Mutating a nanobody against immunity protein 50

The target is immunity protein 50 of a polymorphic toxin system: MSTADAYVPNELLSRLVGDRMYSVEFVVTDYVQFRFDGPPTGDGPVTLNCYVWPKVIYDGTIWQEVDLGYADALRKMTPGTVVSTSEQAGSGIRITLDTGVIILHPKTEEVDVEIADLTGFPDHEWMVWRPGEDIFEDLA

The starting binder is a nanobody, numbered sequentially along its chain: QVQLQESGGGLVQAGGSLRLSCVASGRSISNDIMVWFRQAPGKERKFVAAIDGEKLYYAESVKGRFTISRDNAKNTVHLQMNSLKPEDTAVYYCHSIDLENLGLYWGKGTQVTVSS

This is the structural model for those sequences.
């Protein structure tokens, strides 16, 4: 008989709360990367790679990747303190900063293989989000 | 016009307790993410606690001593601070994140001073 740890939505992601998001890196045609550090995660960085462009809420506006000003919004949110996270089927991933919000909830046609990954915790825990799996089962 | 007003700060001896309140006007905060930050003189503003629906978050330095709670009937969020230490001395700020209307709001702060 085998036992396996069940994935618990938001358990790993919520470990970011209290961290500073201090870096946004655009790898044009591939992904956007966010880096986090602070007392909860130590020296860091904990890295979130998004292979699908998140929506960004900043200064009362929803910014999408195609909008001129999307990169400026992310720059203005940085550095920001993570104050809450959400990971839920039907709603996707939300990282809420004191400066704005990052929401990753793509449509099926926006995804090829992977949606995002989160790595770099001191205990080497990590997560990969894929369409049709876990909280993104609605994208199957 | 949304306004957040903190109260309940003051001078207290180490080991004592204080209860902070943040009253909102201009809109309901029942569905907002509500956050407490604190800022000591000459230091960066630091995360203290947050309430998001039923989820509660605390900075490691305050876990077990501070409790955040919400009273929707009074449009208020509270921070109960027990076992206070001199390092808890700071201005405490209430912060509201309104995901529905895309609003971010800050209070003016309330001073907490913990004497040794």
């Amino acid at each position: 008989m085998s036992t396996a740890d069940a994935y618990v939505p938001n358990e790993l992601l919520s470990r970011l709360v209290g961290d500073r998001m201090y870096s946004v890196e655009f790898v044009v045609t591939d992904y956007v990367q966010f880096r986090f550090d602070g007392p909860p995660t130590g020296d860091g960085p904990v890295t979130l790679n998004c292979y699908v462009w998140p929506k960004v809420i900043y200064d009362g506006t929803i910014w999408q990747e195609v909008d001129l000003g999307y990169a400026d919004a992310l720059r203005k949110m940085t550095p920001g303190t993570v104050v809450s996270t959400s990971e839920q089927a039907g709603s996707g991933i939300r990282i809420t900063l004191d400066t704005g919000v990052i929401i990753l909830h793509p449509k099926t046609e926006e995804v090829d293989v992977e949606i995002a990954d989160l790595t770099g915790f001191p205990d080497h825990e990590w997560m990969v989000w894929r369409p049709g799996e876990d909280i993104f089962e609605d994208l199957a | 016009q949304v306004q957040l007003q903190e109260s309940g700060g003051g001078l207290v001896q180490a080991g004592g307790s204080l209860r902070l309140s943040c009253v909102a006007s201009g809109r309901s905060i029942s569905n907002d993410i509500m956050v407490w930050f604190r800022q000591a003189p000459g230091k960066e503003r630091k995360f203290v606690a947050a309430i998001d629906g039923e989820k509660l978050y605390y900075a490691e330095s305050v876990k077990g001593r501070f409790t955040i709670s919400r009273d929707n009937a009074k449009n208020t969020v509270h921070l109960q601070m027990n076992s206070l230490k001199p390092e808890d001395t700071a201005v405490y700020y209430c912060h509201s994140i309104d995901l529905e209307n895309l609003g971010l709001y800050w209070g003016k702060g309330t001073q907490v001073t913990v004497s040794s």

All structures and binding effects described here are computed predictions, not measurements.

What does D52N/L99P/L102V do to the starting nanobody? Its D52, in CDR2, hydrogen-bonds to target S84 and forms a salt bridge with target R94. In CDR3, L99 rests on target R94 and V101, and L102 on target I57 and G60 through I62. Predicted affinity falls sharply, and no reliable complex emerges. Removing the acid or constraining the loop with proline could each be responsible.

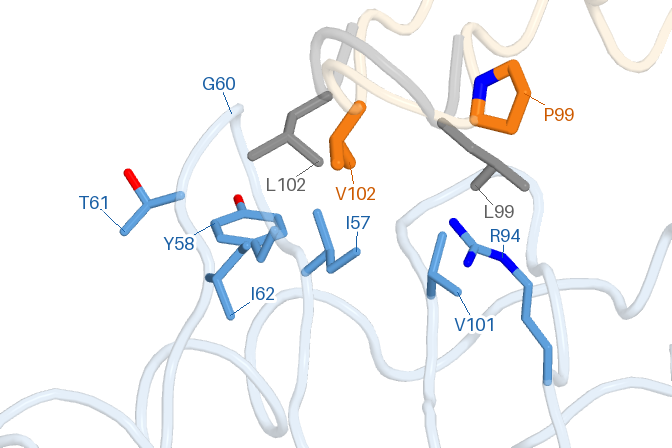
L102V and L99P near target I57, I62 and R94, with old side chains gray, new ones orange and target residues blue. Here and below, any dashes link polar atoms that lie close in one sampled model; only those that persist from model to model count as bonds in the text.

How does L56I/L104N fare? L56 in CDR2 has no lasting contact, while L104 in CDR3 leans on target T99. This candidate ranks higher and becomes the working design. I56 stays out of contact, N104 only grazes target D98, binder H95 loses its hydrogen bond to that residue's backbone, and binder L102 leaves target T61. The contacts do not explain the gain.

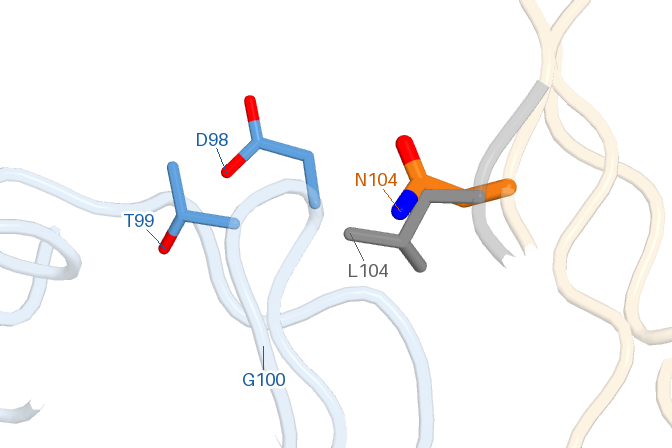
L104N beside target D98, T99 and G100.

What follows from I33L/D52Q/H95N? I33 in CDR1 lies against target S84 and T96, D52 pairs with target R94, and H95 in CDR3 touches target D98. The candidate scores far below the working design, with no dependable placement on the target. Glutamine cannot supply aspartate's charge, though the other two mutations may also contribute.

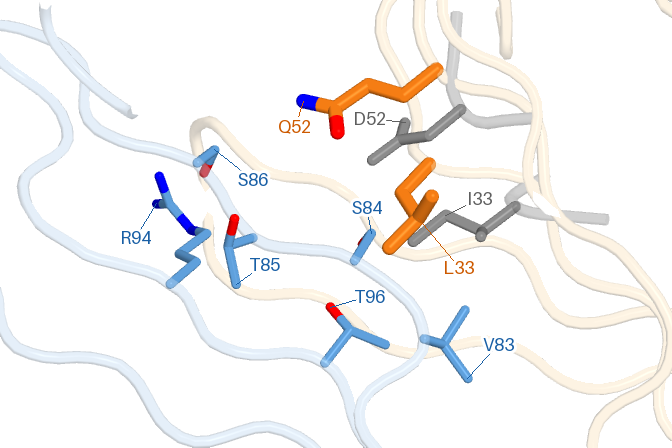
I33L and D52Q near target S84, R94 and T96.

And I33A/D52N/K55F? Alongside I33 and D52, which share target S84, this changes K55 in CDR2, which hydrogen-bonds to the backbone of target T85 but sits near the like charge of target R94. It ranks much lower, and its position is uncertain. Any relief from repulsion is probably outweighed by lost packing and polar bonds.

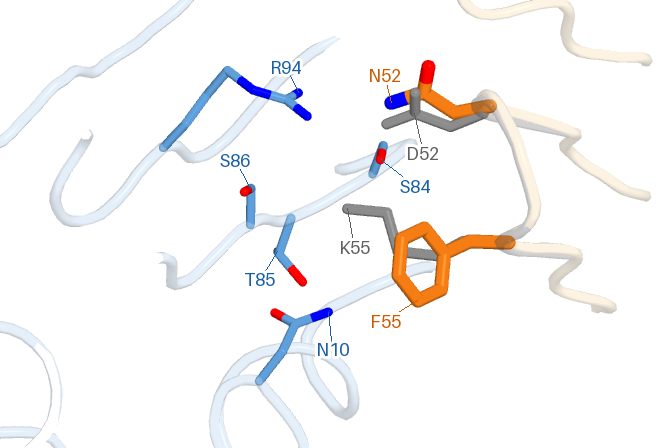
K55F and D52N, overlaid on the earlier pose, near target S84, T85 and R94.

Where does V35S/D52G/Y57R land? V35 in CDR1 covers target V83, and D52 holds target S84 and R94. Y57 in CDR2 lies on target V17 and S84 and hydrogen-bonds to the target's T85 backbone. Predicted affinity drops steeply, leaving no trustworthy structure. Polar groups likely suit the two target valines poorly, and glycine cannot make the salt bridge.

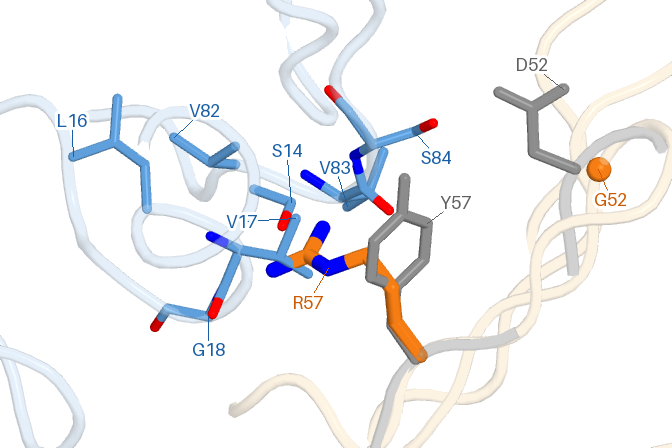
Y57R and D52G, overlaid on the earlier pose, near target V17, V83 and S84.

What about I97V/N101Y, both in CDR3? I97 touches target T96, and N101 has no regular partner. The candidate ranks about level with the working design and is not kept. V97 still reaches target T96 and Y101 finds no lasting contact, so isoleucine's extra carbon seems dispensable.

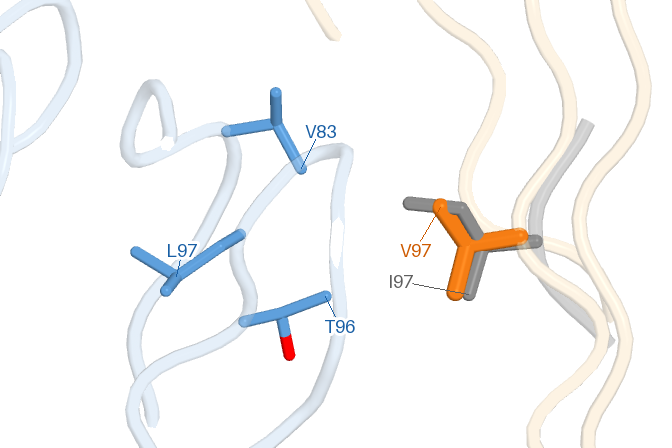
I97V beside target V83, T96 and L97.

How does I33N/Y57T/L99S compare? I33 meets target S84 and T96, Y57 spans target V17, S84 and T85, and L99 rests on target R94. It scores far below the working design and cannot be placed reliably. Shrinking three packing side chains at once may leave too little surface against the target.

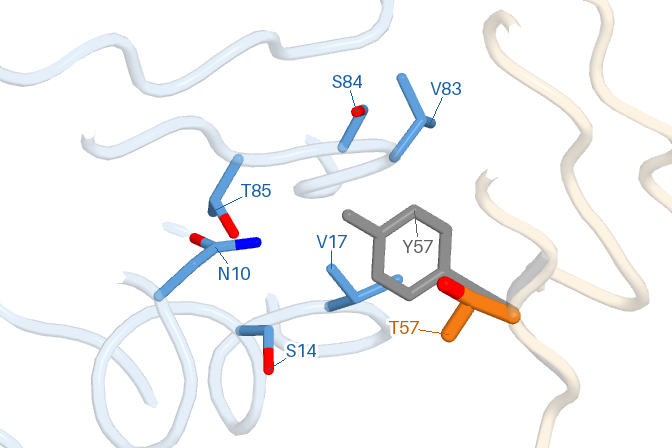
Y57T, overlaid on the earlier pose, near target V17, S84 and T85.

What comes of I33V/I97V/L102G? I33 contacts target S84 and T96, I97 contacts target T96, and L102 contacts target I57, G60 and I62. Predicted affinity rises, and all three mutations carry forward. V33 adds target V83, V97 adds target D98, and G102 merely brushes the target. Elsewhere in the binder, N101 makes a backbone-to-backbone hydrogen bond with target G60, H95 regains its bond to target D98 and L99 reaches target T96, while K55 loses its bond to target T85. Smaller residues may let the loops settle closer, but no single mutation can be credited.

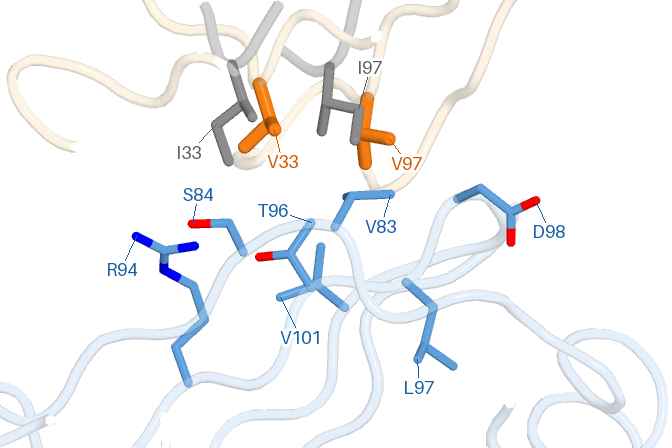
I33V and I97V near target V83, S84, T96 and D98.

What happens with D52Y/N101W/G102S? D52 engages target S84 and R94, N101 bonds to target G60, and G102 skims target I57 through D59, T99 and G100. The candidate ranks far lower, with no convincing complex. The salt bridge is no longer possible, and the added bulk may be hard to accommodate.

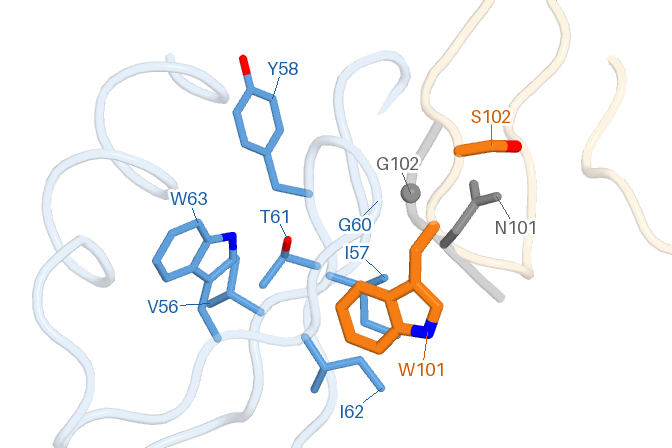
N101W and G102S, overlaid on the earlier pose, near target I57, G60 and I62.

How does the CDR3 pair E100V/G102S do? Both E100 and G102 touch the target only lightly, around its I57. Predicted affinity falls a long way. V100 has no steady partner, while S102 lies on target G60 and bonds to it through the backbone. However, binder V33 loses target V83 and T96, and binder V97 loses target D98. The new bond apparently comes at the cost of central packing.

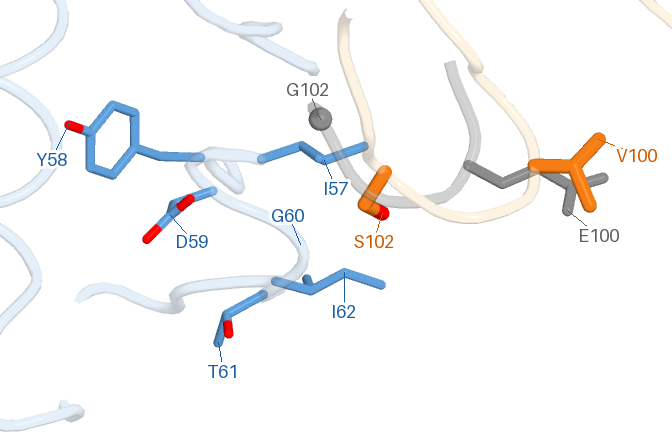
G102S and E100V near target I57, D59 and G60.

And A50V/D52A in CDR2? A50 grazes target V83, and D52 bonds to target S84 and R94. This scores far below the working design, without a reliable pose. Alanine can make neither of aspartate's polar bonds, and valine may crowd the neighbouring surface.

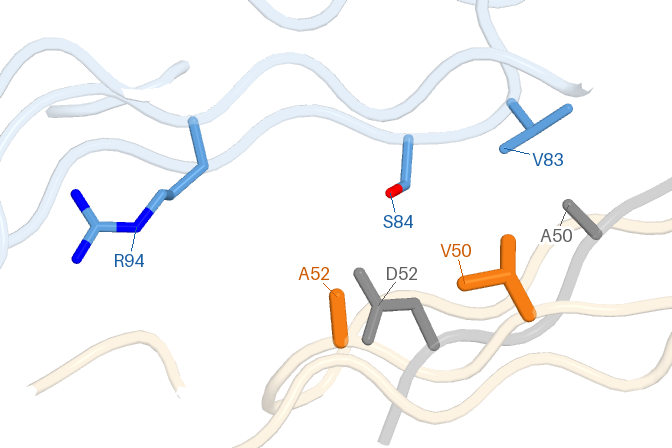
D52A and A50V near target V83, S84 and R94.

What does Y57F/V97Y/D98L bring? Y57 lies on target V17 and S84 and bonds to target T85, V97 rests on target T96 and D98, and the binder's own D98 brushes target V101. The candidate ranks much lower. F57 keeps the packing but lacks the hydroxyl for the bond, and L98 has no lasting contact. Y97 touches target T96, G100 and V101 and bonds to the backbone of target I57. Binder K55 moves clear of target R94, but binder V33 loses target V83 and S84, suggesting that the large ring displaces the nanobody.

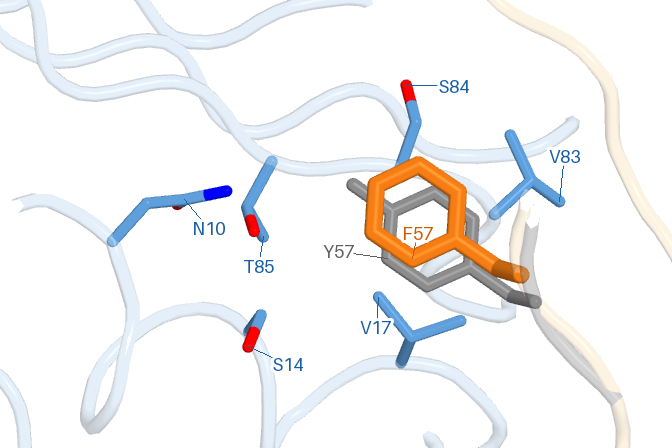
Y57F near target V17, S84 and T85.

How does A50D/V97L/L99G turn out? A50 is in slight contact with target V83, V97 covers target T96 and D98, and L99 covers target R94 and T96. Predicted affinity plunges, and the placement becomes uncertain. A charge beside the target's valine could be costly, as could removing the side chain at binder position 99.

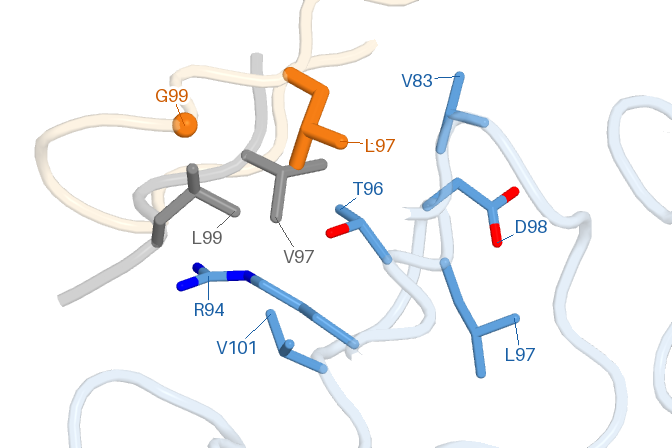
V97L and L99G near target R94, T96 and D98.

What of V33I/Y57L/N104S? V33 meets target V83, S84 and T96, and Y57 meets target V17, S84 and T85. N104 now lies against target D98 and bonds to the backbone of target T99. The result ranks far lower, with no credible complex. Earlier designs tolerated I33, so the lost tyrosine or asparagine is the likelier cause.

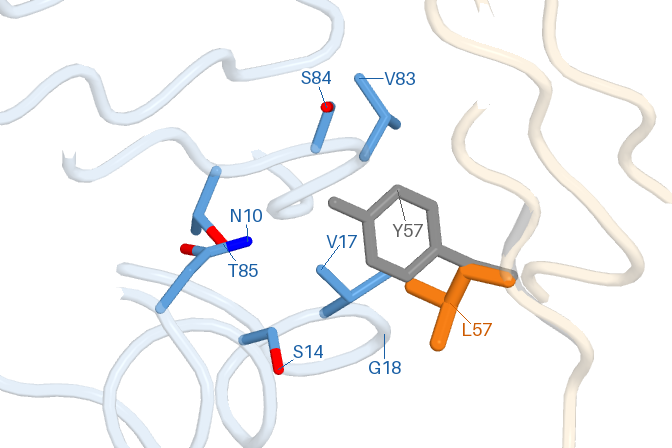
Y57L, overlaid on the earlier pose, near target V17, S84 and T85.

Where does L99N/N101H/G103L leave things? L99 rests on target R94 and T96, N101 bonds to target G60, and G103, also in CDR3, has no steady contact. This candidate scores above the working design and replaces it. N99 stays on target R94 and hydrogen-bonds to target T96, H101 keeps the backbone bond, and L103 lies over target D59 and G60. Binder G102 gains a backbone bond with target D59, binder N104 shifts its bond from target T99 to D98, and binder V33 loses target T96. Together, the mutations seem to fasten CDR3 more fully to the target's D59–G60 loop.

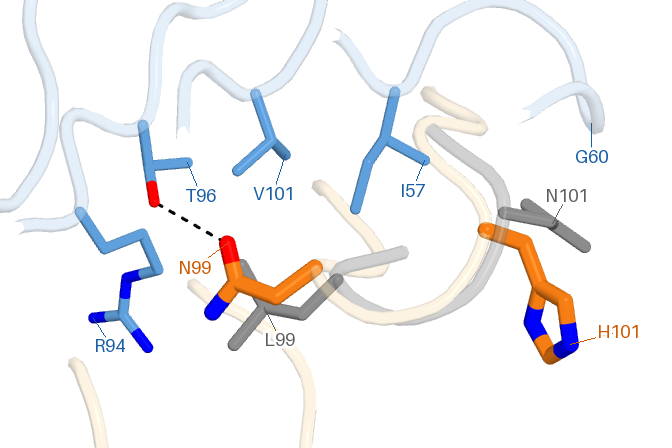
N101H and L99N near target G60, R94 and T96.

What is the effect of A50P/H101K/G102A? A50 grazes target V83, while H101 and G102 make backbone bonds with target G60 and D59. Predicted affinity falls heavily. P50 presses on target V83, K101 keeps its bond, and binder N99 gains a backbone bond to target R94. A102 trades its bond for contact with target I57, G100 and V101. Binder F47 loses target V17 and V83, and binder D52 loses its salt bridge, so the added bulk probably pushes the binder off its main supports.

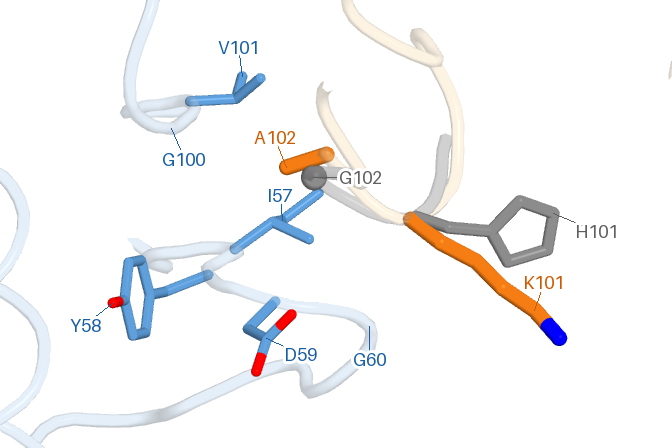
G102A and H101K near target I57, D59 and G60.

The best design overall carries I33V/L56I/I97V/L99N/N101H/L102G/G103L/L104N, ranks far higher than the start, and has a confidently predicted interface.

Its sequence is: QVQLQESGGGLVQAGGSLRLSCVASGRSISNDVMVWFRQAPGKERKFVAAIDGEKIYYAESVKGRFTISRDNAKNTVHLQMNSLKPEDTAVYYCHSVDNEHGLNYWGKGTQVTVSS

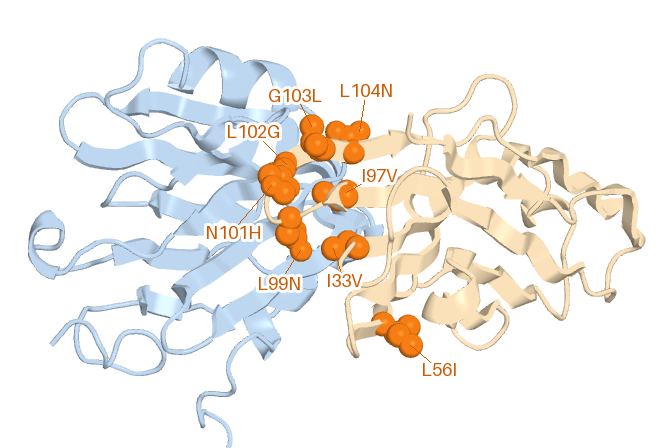
The final complex, with the target pale blue, the binder pale orange and side chains that differ from the start as orange spheres.

So what does this target want from a binder? The predictions favor nonpolar cover for target V83 and its surroundings, supplied by binder V33, V35 and the framework's F37 and F47. They favor aspartate at binder position 52, facing target S84 and R94, and tyrosine at 57, with its ring on target V17 and its hydroxyl available to target S84 and T85. Every candidate that replaces either ranks far lower, though always with other mutations present.

In CDR3, the favored arrangement has H95 and N104 bonding to the backbone of target D98, with a compact V97 and a hydrogen-bonding N99 at target T96. H101 and G102 pair backbones with target G60 and D59, and L103 covers both. The predictions argue against enlarging binder A50, V97 or G102 in this arrangement, and against gaining local contacts at the expense of the salt bridge or the packing on target V83.